User: How does a binder grip a site where greasy side chains sit among charged ones, beside a strand offering backbone hydrogen bonds? The target is a PTS EIIB type-2 domain-containing protein.

Target sequence: MAGEKRILVACGTGVCTSTMAINKLKDALDKRGKLKLVKINQCKIAELASMAGENDLVVATTQVSAKINIPVVLGTAFLTGVGVDQVVEEIIGLLKI

Starting nanobody: DVQLVESGGGLVQPGGSLRLSCAYSGSIDGINTVDWYRQAPGKERELVAGIVVARYVIADSTNYADSVKGRFTISRDSAKNTVYLQMNSLKPEDTAVYYCNADQYKYGRDYNYWGQGTQVTVSS

Predicted starting complex, target first:
């Protein structure tokens, strides 16, 4: 069965940046036993407004100016490797998983 | 060890306005959402409005009970660790004790805190 909660990862740069952020997010969730509770999708920032409505939370690797009706978390930690624990804990709390 | 303090309640005439404040303090790391609830005499406590206040969130998410949409606005001032409920076009049916409620997540544990409430009375 697909995960109970859906995370949309939005990146404003190339495929490599998206893949790196997603792998960091997956690893951090897995270390906490939470990876199986989520389904992770990806998009470009330009697609975010149209894709957000099918998801529970957005992780964006850059600032977002569009109005989105679900939480949008700034996930630059997943690119830098600094502060990953704090951001992942916040994501888990927001998703109630 | 999170403290929630509501303020701004009072007596107003129908059609009037009030602004409630909920200040949260103490060990507030991991506070992610703050909600307003209300309880009228003889009724169950009900959700009025909620807002995401999480540290890394960059686009706020709010929600409202149908009975208050268009009249009430929830907002935050993160620098002051305070959430506001602007209540316009008040009706006698809005009379209740208003409570703020905060959810916290820290290192695998969920915590929930309530304030002591502030009375709002809408009467001629």
């Amino acid at each position: 069965m697909a995960g109970e909660k859906r995370i949309l990862v939005a990146c404003g740069t190339g495929v490599c940046t998206s893949t790196m952020a997603i792998n960091k997010l997956k690893d951090a969730l897995d270390k906490r036993g939470k990876l199986k509770l989520v389904k992770i999708n990806q998009c470009k920032i330009a697609e975010l407004a149209s894709m957000a409505g099918e998801n529970d939370l957005v992780v964006a690797t850059t600032q977002v100016s569009a109005k989105i009706n679900i939480p949008v978390v700034l996930g630059t930690a997943f690119l830098t490797g600094v502060g990953v624990d704090q951001v992942v804990e916040e994501i888990i709390g927001l998703l109630k998983i | 060890d999170v403290q929630l303090v509501e303020s701004g309640g009072g007596l107003v005439q129908p059609g009037g306005s009030l602004r409630l404040s909920c200040a949260y303090s103490g060990s507030i790391d991991g506070i992610n959402t703050v909600d307003w609830y209300r309880q009228a005499p003889g009724k169950e406590r009900e959700l009025v409005a909620g807002i995401v206040v999480a540290r890394y969130v960059i686009a706020d998410s709010t929600n409202y009970a149908d009975s208050v949409k268009g009249r009430f606005t929830i907002s935050r001032d993160s620098a002051k660790n305070t959430v506001y409920l602007q209540m316009n076009s008040l009706k006698p049916e809005d009379t209740a004790v208003y409570y703020c409620n905060a959810d916290q997540y820290k290192y695998g544990r969920d915590y929930n805190y309530w304030g002591q409430g502030t009375q709002v009375t809408v009467s001629s």

Advisor: It has to cover nonpolar surface while finding partners for the polar groups it shields from water. All structures and binding effects here come from computation rather than measurement. Each mutant carries swaps in the binder and is compared with the parent sequence, the best design so far.

User: Tell me plainly whether V57->A with Y105->L helps or harms binding.

Advisor: It harms predicted binding badly, so the parent sequence stays. The binder's V57 in CDR2 only grazes the target, whereas Y105 in CDR3 rests against target helix residues E89, I92 and G93. The mutant has no reliable placement. Losing the ring is a plausible cause, though neither swap is tested alone.

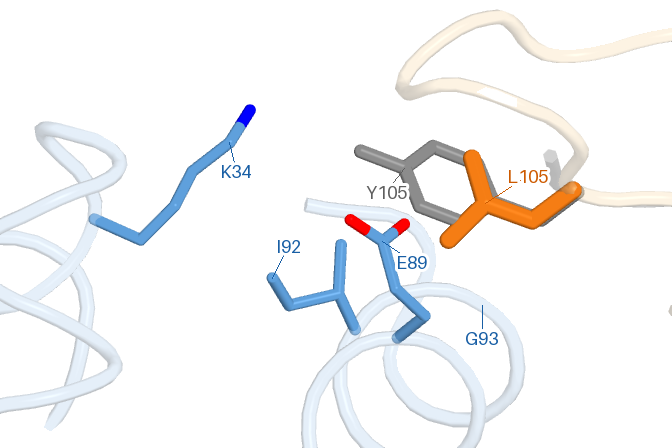
Y105->L near target K34, E89, I92 and G93, with the old side chain gray, the new one orange and target residues blue. Here and below, any dashes link polar atoms that lie close in one sampled model; the discussion ignores those that don't recur across predictions.

User: Before I order R55->K, Y56->H and K106->R together, do they hurt binding?

Advisor: No, they are predicted to help, and this becomes the parent sequence. In CDR2, K55 and H56 preserve backbone hydrogen bonds to target E90, and H56 still pairs with the backbone of target L74. Histidine gives up packing against target Q86 but adds a hydrogen bond to E90, which may suit that acidic neighbor. The binder's R106 just reaches target E89.

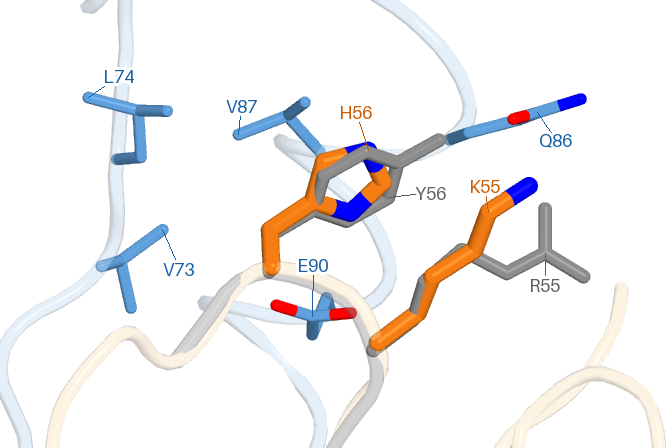
Y56->H and R55->K beside target L74, Q86, V87 and E90.

User: After N32->S, Y105->E and G108->V, how well does it bind?

Advisor: Probably far less well, with no dependable pose predicted. In the parent sequence, which stays, CDR1's N32 lies against target L94 and G108 skims target E89. Replacing the binder's Y105 with glutamate may both remove packing and repel E89.

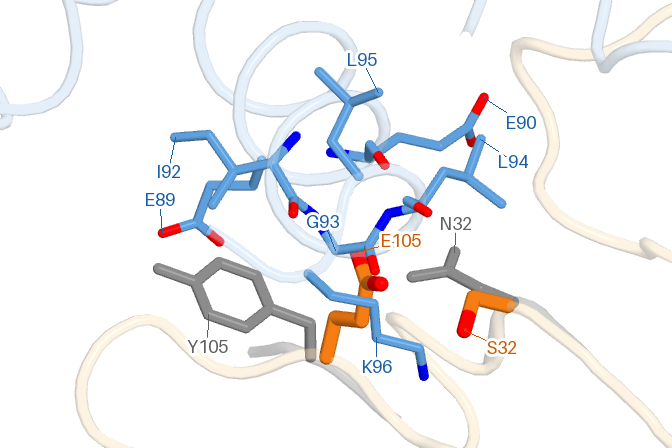
Y105->E and N32->S laid onto the earlier pose, near target E89, G93 and L94.

User: Does I58->L with Y105->N help or harm?

Advisor: It harms modelled binding greatly and is dropped. The binder's I58 nestles against target V64, V72 and L74 and pairs with the V72 backbone. The mutant cannot be placed with confidence, but since it also loses Y105, leucine cannot be singled out.

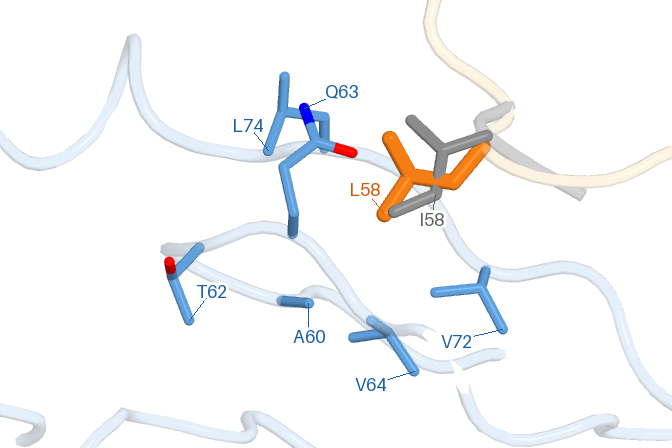
I58->L among target V64, V72 and L74.

User: Would ordering H56->K, A59->Y and Y107->H cost me binding?

Advisor: Yes, predicted binding suffers severely, so keep the parent sequence. The binder's K56 retains the backbone bonds but lacks histidine's additional bond to target E90, and H107 loses a backbone bond to target E89. Its Y59 gains contacts with target K67, I68 and V72, apparently too little compensation.

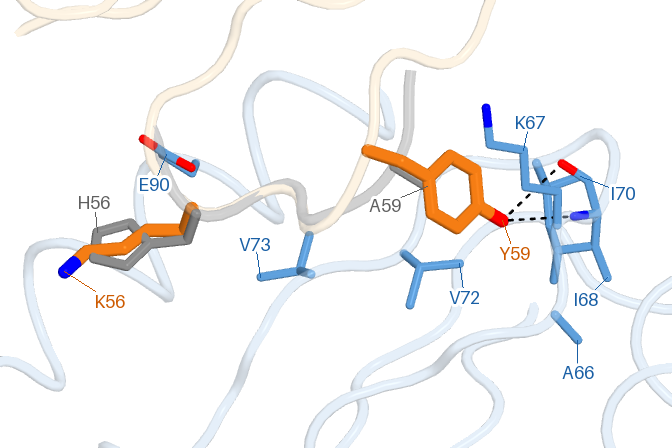
H56->K and A59->Y near target K67, I68, V72 and E90.

User: How does binding fare after V52->I and A54->M?

Advisor: It is expected to weaken, and neither swap is kept. Both larger CDR2 side chains reach further, I52 to target P71 and M54 to target G93, while CDR3 gains contacts with target K96. However, the binder's N32, I58 and Y105 lose packing against target L94, V64 and E89, respectively. Added bulk may shift how the binder sits.

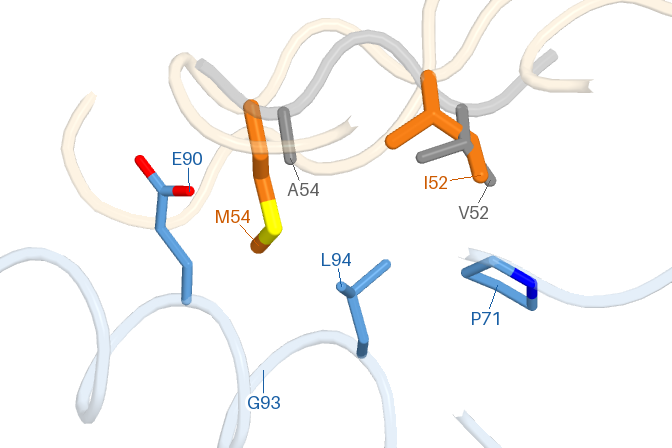
A54->M and V52->I against target P71, E90, G93 and L94.

User: Plainly, is N32->Q with K55->T a help or a harm?

Advisor: A large predicted harm, so the parent sequence stands. The binder's Q32 gains hydrogen bonds to the target backbone at E90 and L94, and T55 keeps its backbone bond to E90. The binder's Y107 loses its bond to target E89, but the contacts hardly explain so large a drop.

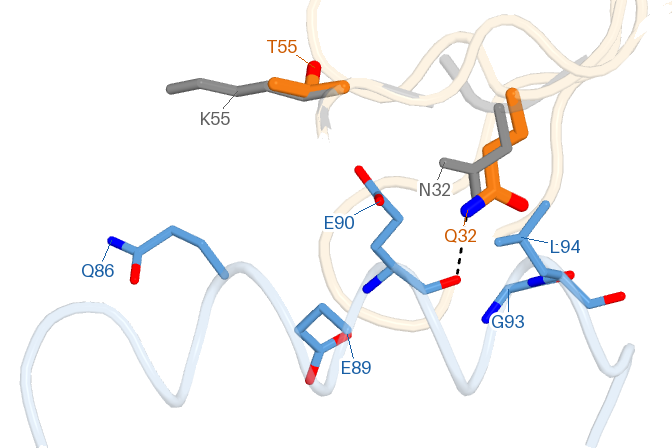
N32->Q and K55->T beside target E89, E90, G93 and L94.

User: Before D103->N and Y105->K go on the order sheet, do they hurt?

Advisor: Yes, computed binding falls steeply, so leave them off. The binder's D103 forms a salt bridge with target K96, which neutral asparagine cannot replace. Its K105 packs only against target G93, giving up E89 and I92. Either loss could matter.

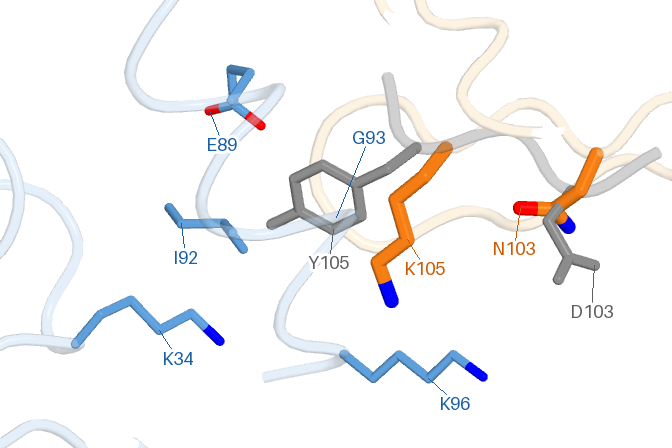
Y105->K and D103->N near target E89, I92, G93 and K96.

User: With V52->I and G108->T, how well does it bind?

Advisor: Probably less well, according to the prediction, and the mutant is set aside. The binder's I52 still meets target L94, and T108 only brushes target E89. Neighboring Y107 loses its backbone bond to E89, perhaps because glycine allows a loop shape that threonine resists.

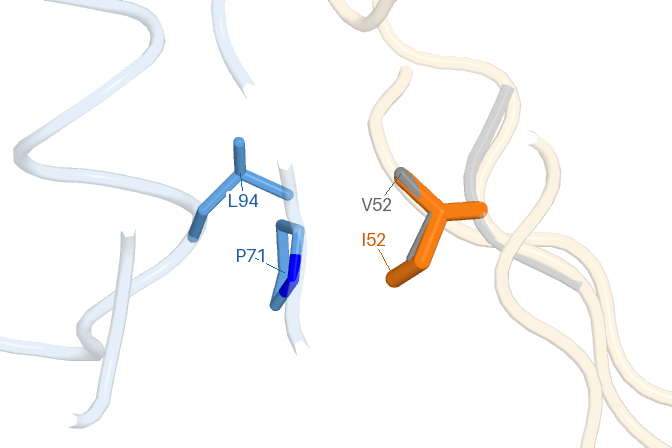
V52->I beside target P71 and L94.

User: Tell me whether V52->A with Q104->R helps or harms.

Advisor: It helps predicted binding, and both swaps enter the parent sequence. The binder's A52 eases away from target L94, while position 104 has no lasting target contact before or after. Gains appear elsewhere: the binder's D29 hydrogen-bonds to target Q86, its H56 packs against Q86, and its N32 meets target G93. A smaller residue at 52 may let the loops settle, though arginine's charge could also suit the acidic helix.

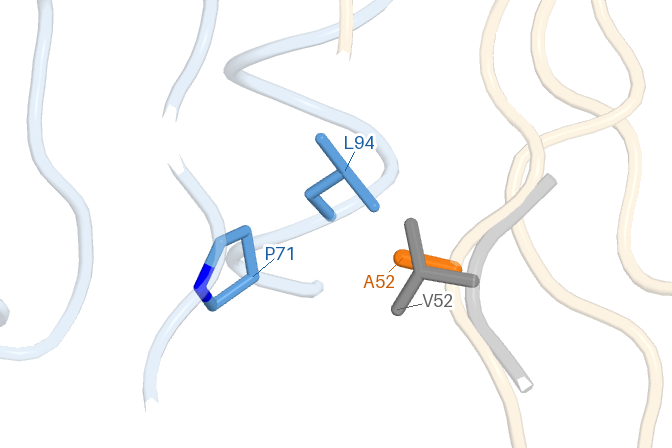
V52->A beside target P71 and L94.

User: If I order N32->I with A59->G, does binding suffer?

Advisor: No, it is predicted to improve, and both swaps carry forward. The binder's I32 covers target E90 as well as G93 and L94, plausibly because a nonpolar side chain suits this stretch of helix. Its G59 gives up contact with target V72, and framework S61 loses a bond to the backbone of target N69. The credit belongs to the pair.

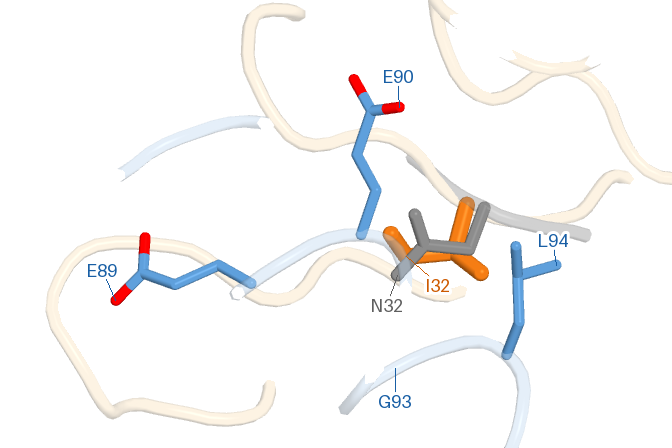
N32->I against target E90, G93 and L94.

User: After A52->L, K55->P and Y107->R, how good is binding?

Advisor: It is predicted to be poorer, leaving the parent sequence unchanged. The binder's L52 presses against target P71 and L94, restoring bulk there. Proline has no backbone NH, and P55 loses the hydrogen bond to target E90. The binder's R107 keeps its backbone bond to target E89, but G108 loses its own.

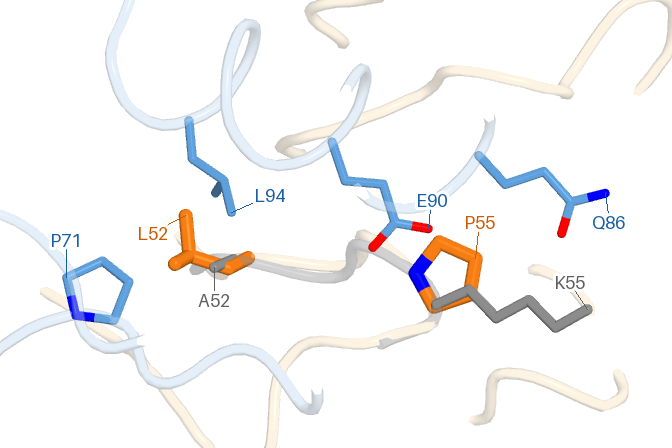
K55->P and A52->L near target P71, Q86, E90 and L94.

User: Do I32->H and H56->Y help or harm?

Advisor: They harm predicted binding severely and are discarded. No trustworthy pose emerges once the binder's I32 and H56, both touching target E90, are replaced. Tyrosine at 56 is compatible with the starting pose, so suspicion falls on H32 or the combination.

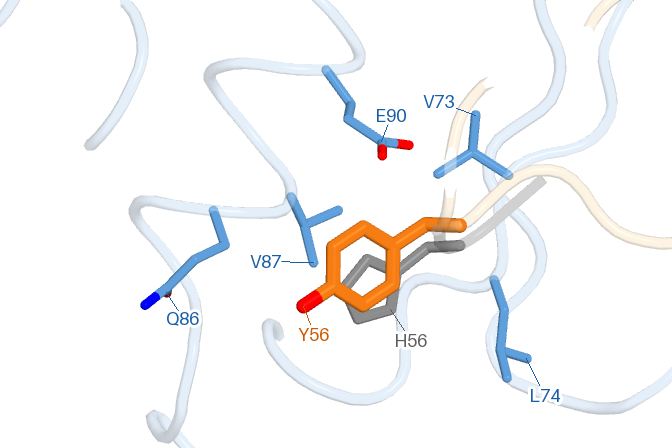
H56->Y near target L74, Q86, V87 and E90.

User: Before I order H56->W with R106->T, is there a binding penalty?

Advisor: Yes, a heavy one in the predictions, so neither is adopted. The binder's W56 keeps the backbone bonds but loses histidine's additional bond to target E90 and its packing against Q86. In the parent sequence, R106 now lies against target Q86 and forms a salt bridge with E89, whereas short, neutral threonine merely grazes E89.

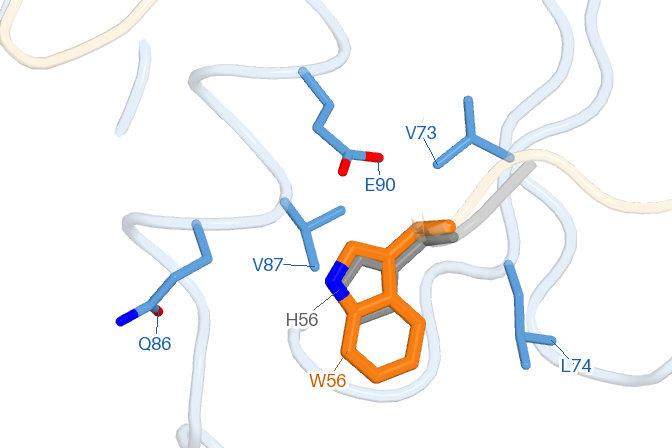
H56->W near target L74, Q86, V87 and E90.

User: How well does it bind after G30->I and Y105->F?

Advisor: Much less well, as modelled, and the parent sequence remains. The binder's I30 finds no steady partner. Its F105, lacking tyrosine's hydroxyl, shifts from target E89 and I92 toward K96 and I97. The binder's D110 gains a salt bridge with target K96, but its R106 loses the one with E89, suggesting a less favorable seating.

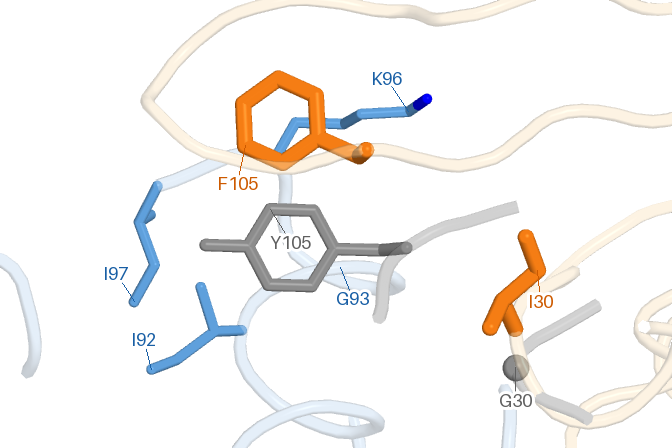
Y105->F and G30->I, with the old binder laid onto the new pose, near target I92, G93, K96 and I97.

User: Tell me plainly whether I58->W, D103->T and Y105->F help or harm.

Advisor: They do great harm to predicted binding and are not kept. This time the binder's F105 retains tyrosine's packing. Its W58 keeps the backbone pairing with target V72 and trades packing against V64 for Q63, adding a bond to the V64 backbone. Its T103 loses the salt bridge with target K96. That loss and tryptophan's bulk are both plausible causes.

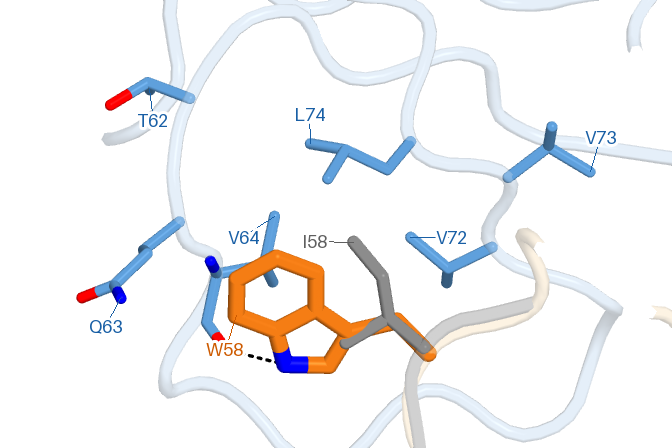
I58->W among target Q63, V64, V72 and L74.

User: Which design is best overall?

Advisor: The one carrying N32->I, V52->A, R55->K, Y56->H, A59->G, Q104->R and K106->R, predicted to bind far better than the start.

Final sequence: DVQLVESGGGLVQPGGSLRLSCAYSGSIDGIITVDWYRQAPGKERELVAGIAVAKHVIGDSTNYADSVKGRFTISRDSAKNTVYLQMNSLKPEDTAVYYCNADRYRYGRDYNYWGQGTQVTVSS

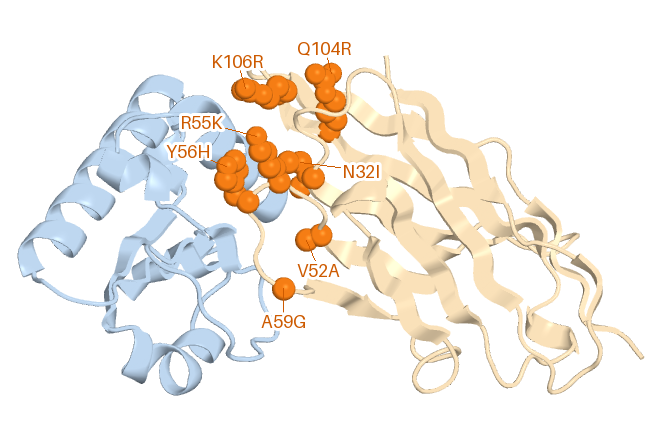
The final complex, with the target pale blue, the binder pale orange and side chains that differ from the start as orange spheres.

User: What does this target want from a binder?

Advisor: Along the target's strand, the predictions favor backbone pairing from binder positions 56 and 58 to L74 and V72, with isoleucine at 58 covering the nonpolar patch. Against the target's helix, they favor a nonpolar binder residue at 32, histidine at 56 bonding to target E90, and tyrosine at 105 over target E89, I92 and G93. Complementary charges complete the interface, with binder D103 meeting target K96 and binder R106 meeting target E89.

They also favor a small residue at binder position 52 and intact backbone bonds from 55, 107 and 108 to the target's glutamates. They argue against replacing the binder's Y105 or H56, neutralizing D103, placing proline at 55, or adding bulk at 52 and 54. Every mutant combines swaps, so each of these preferences is an inference.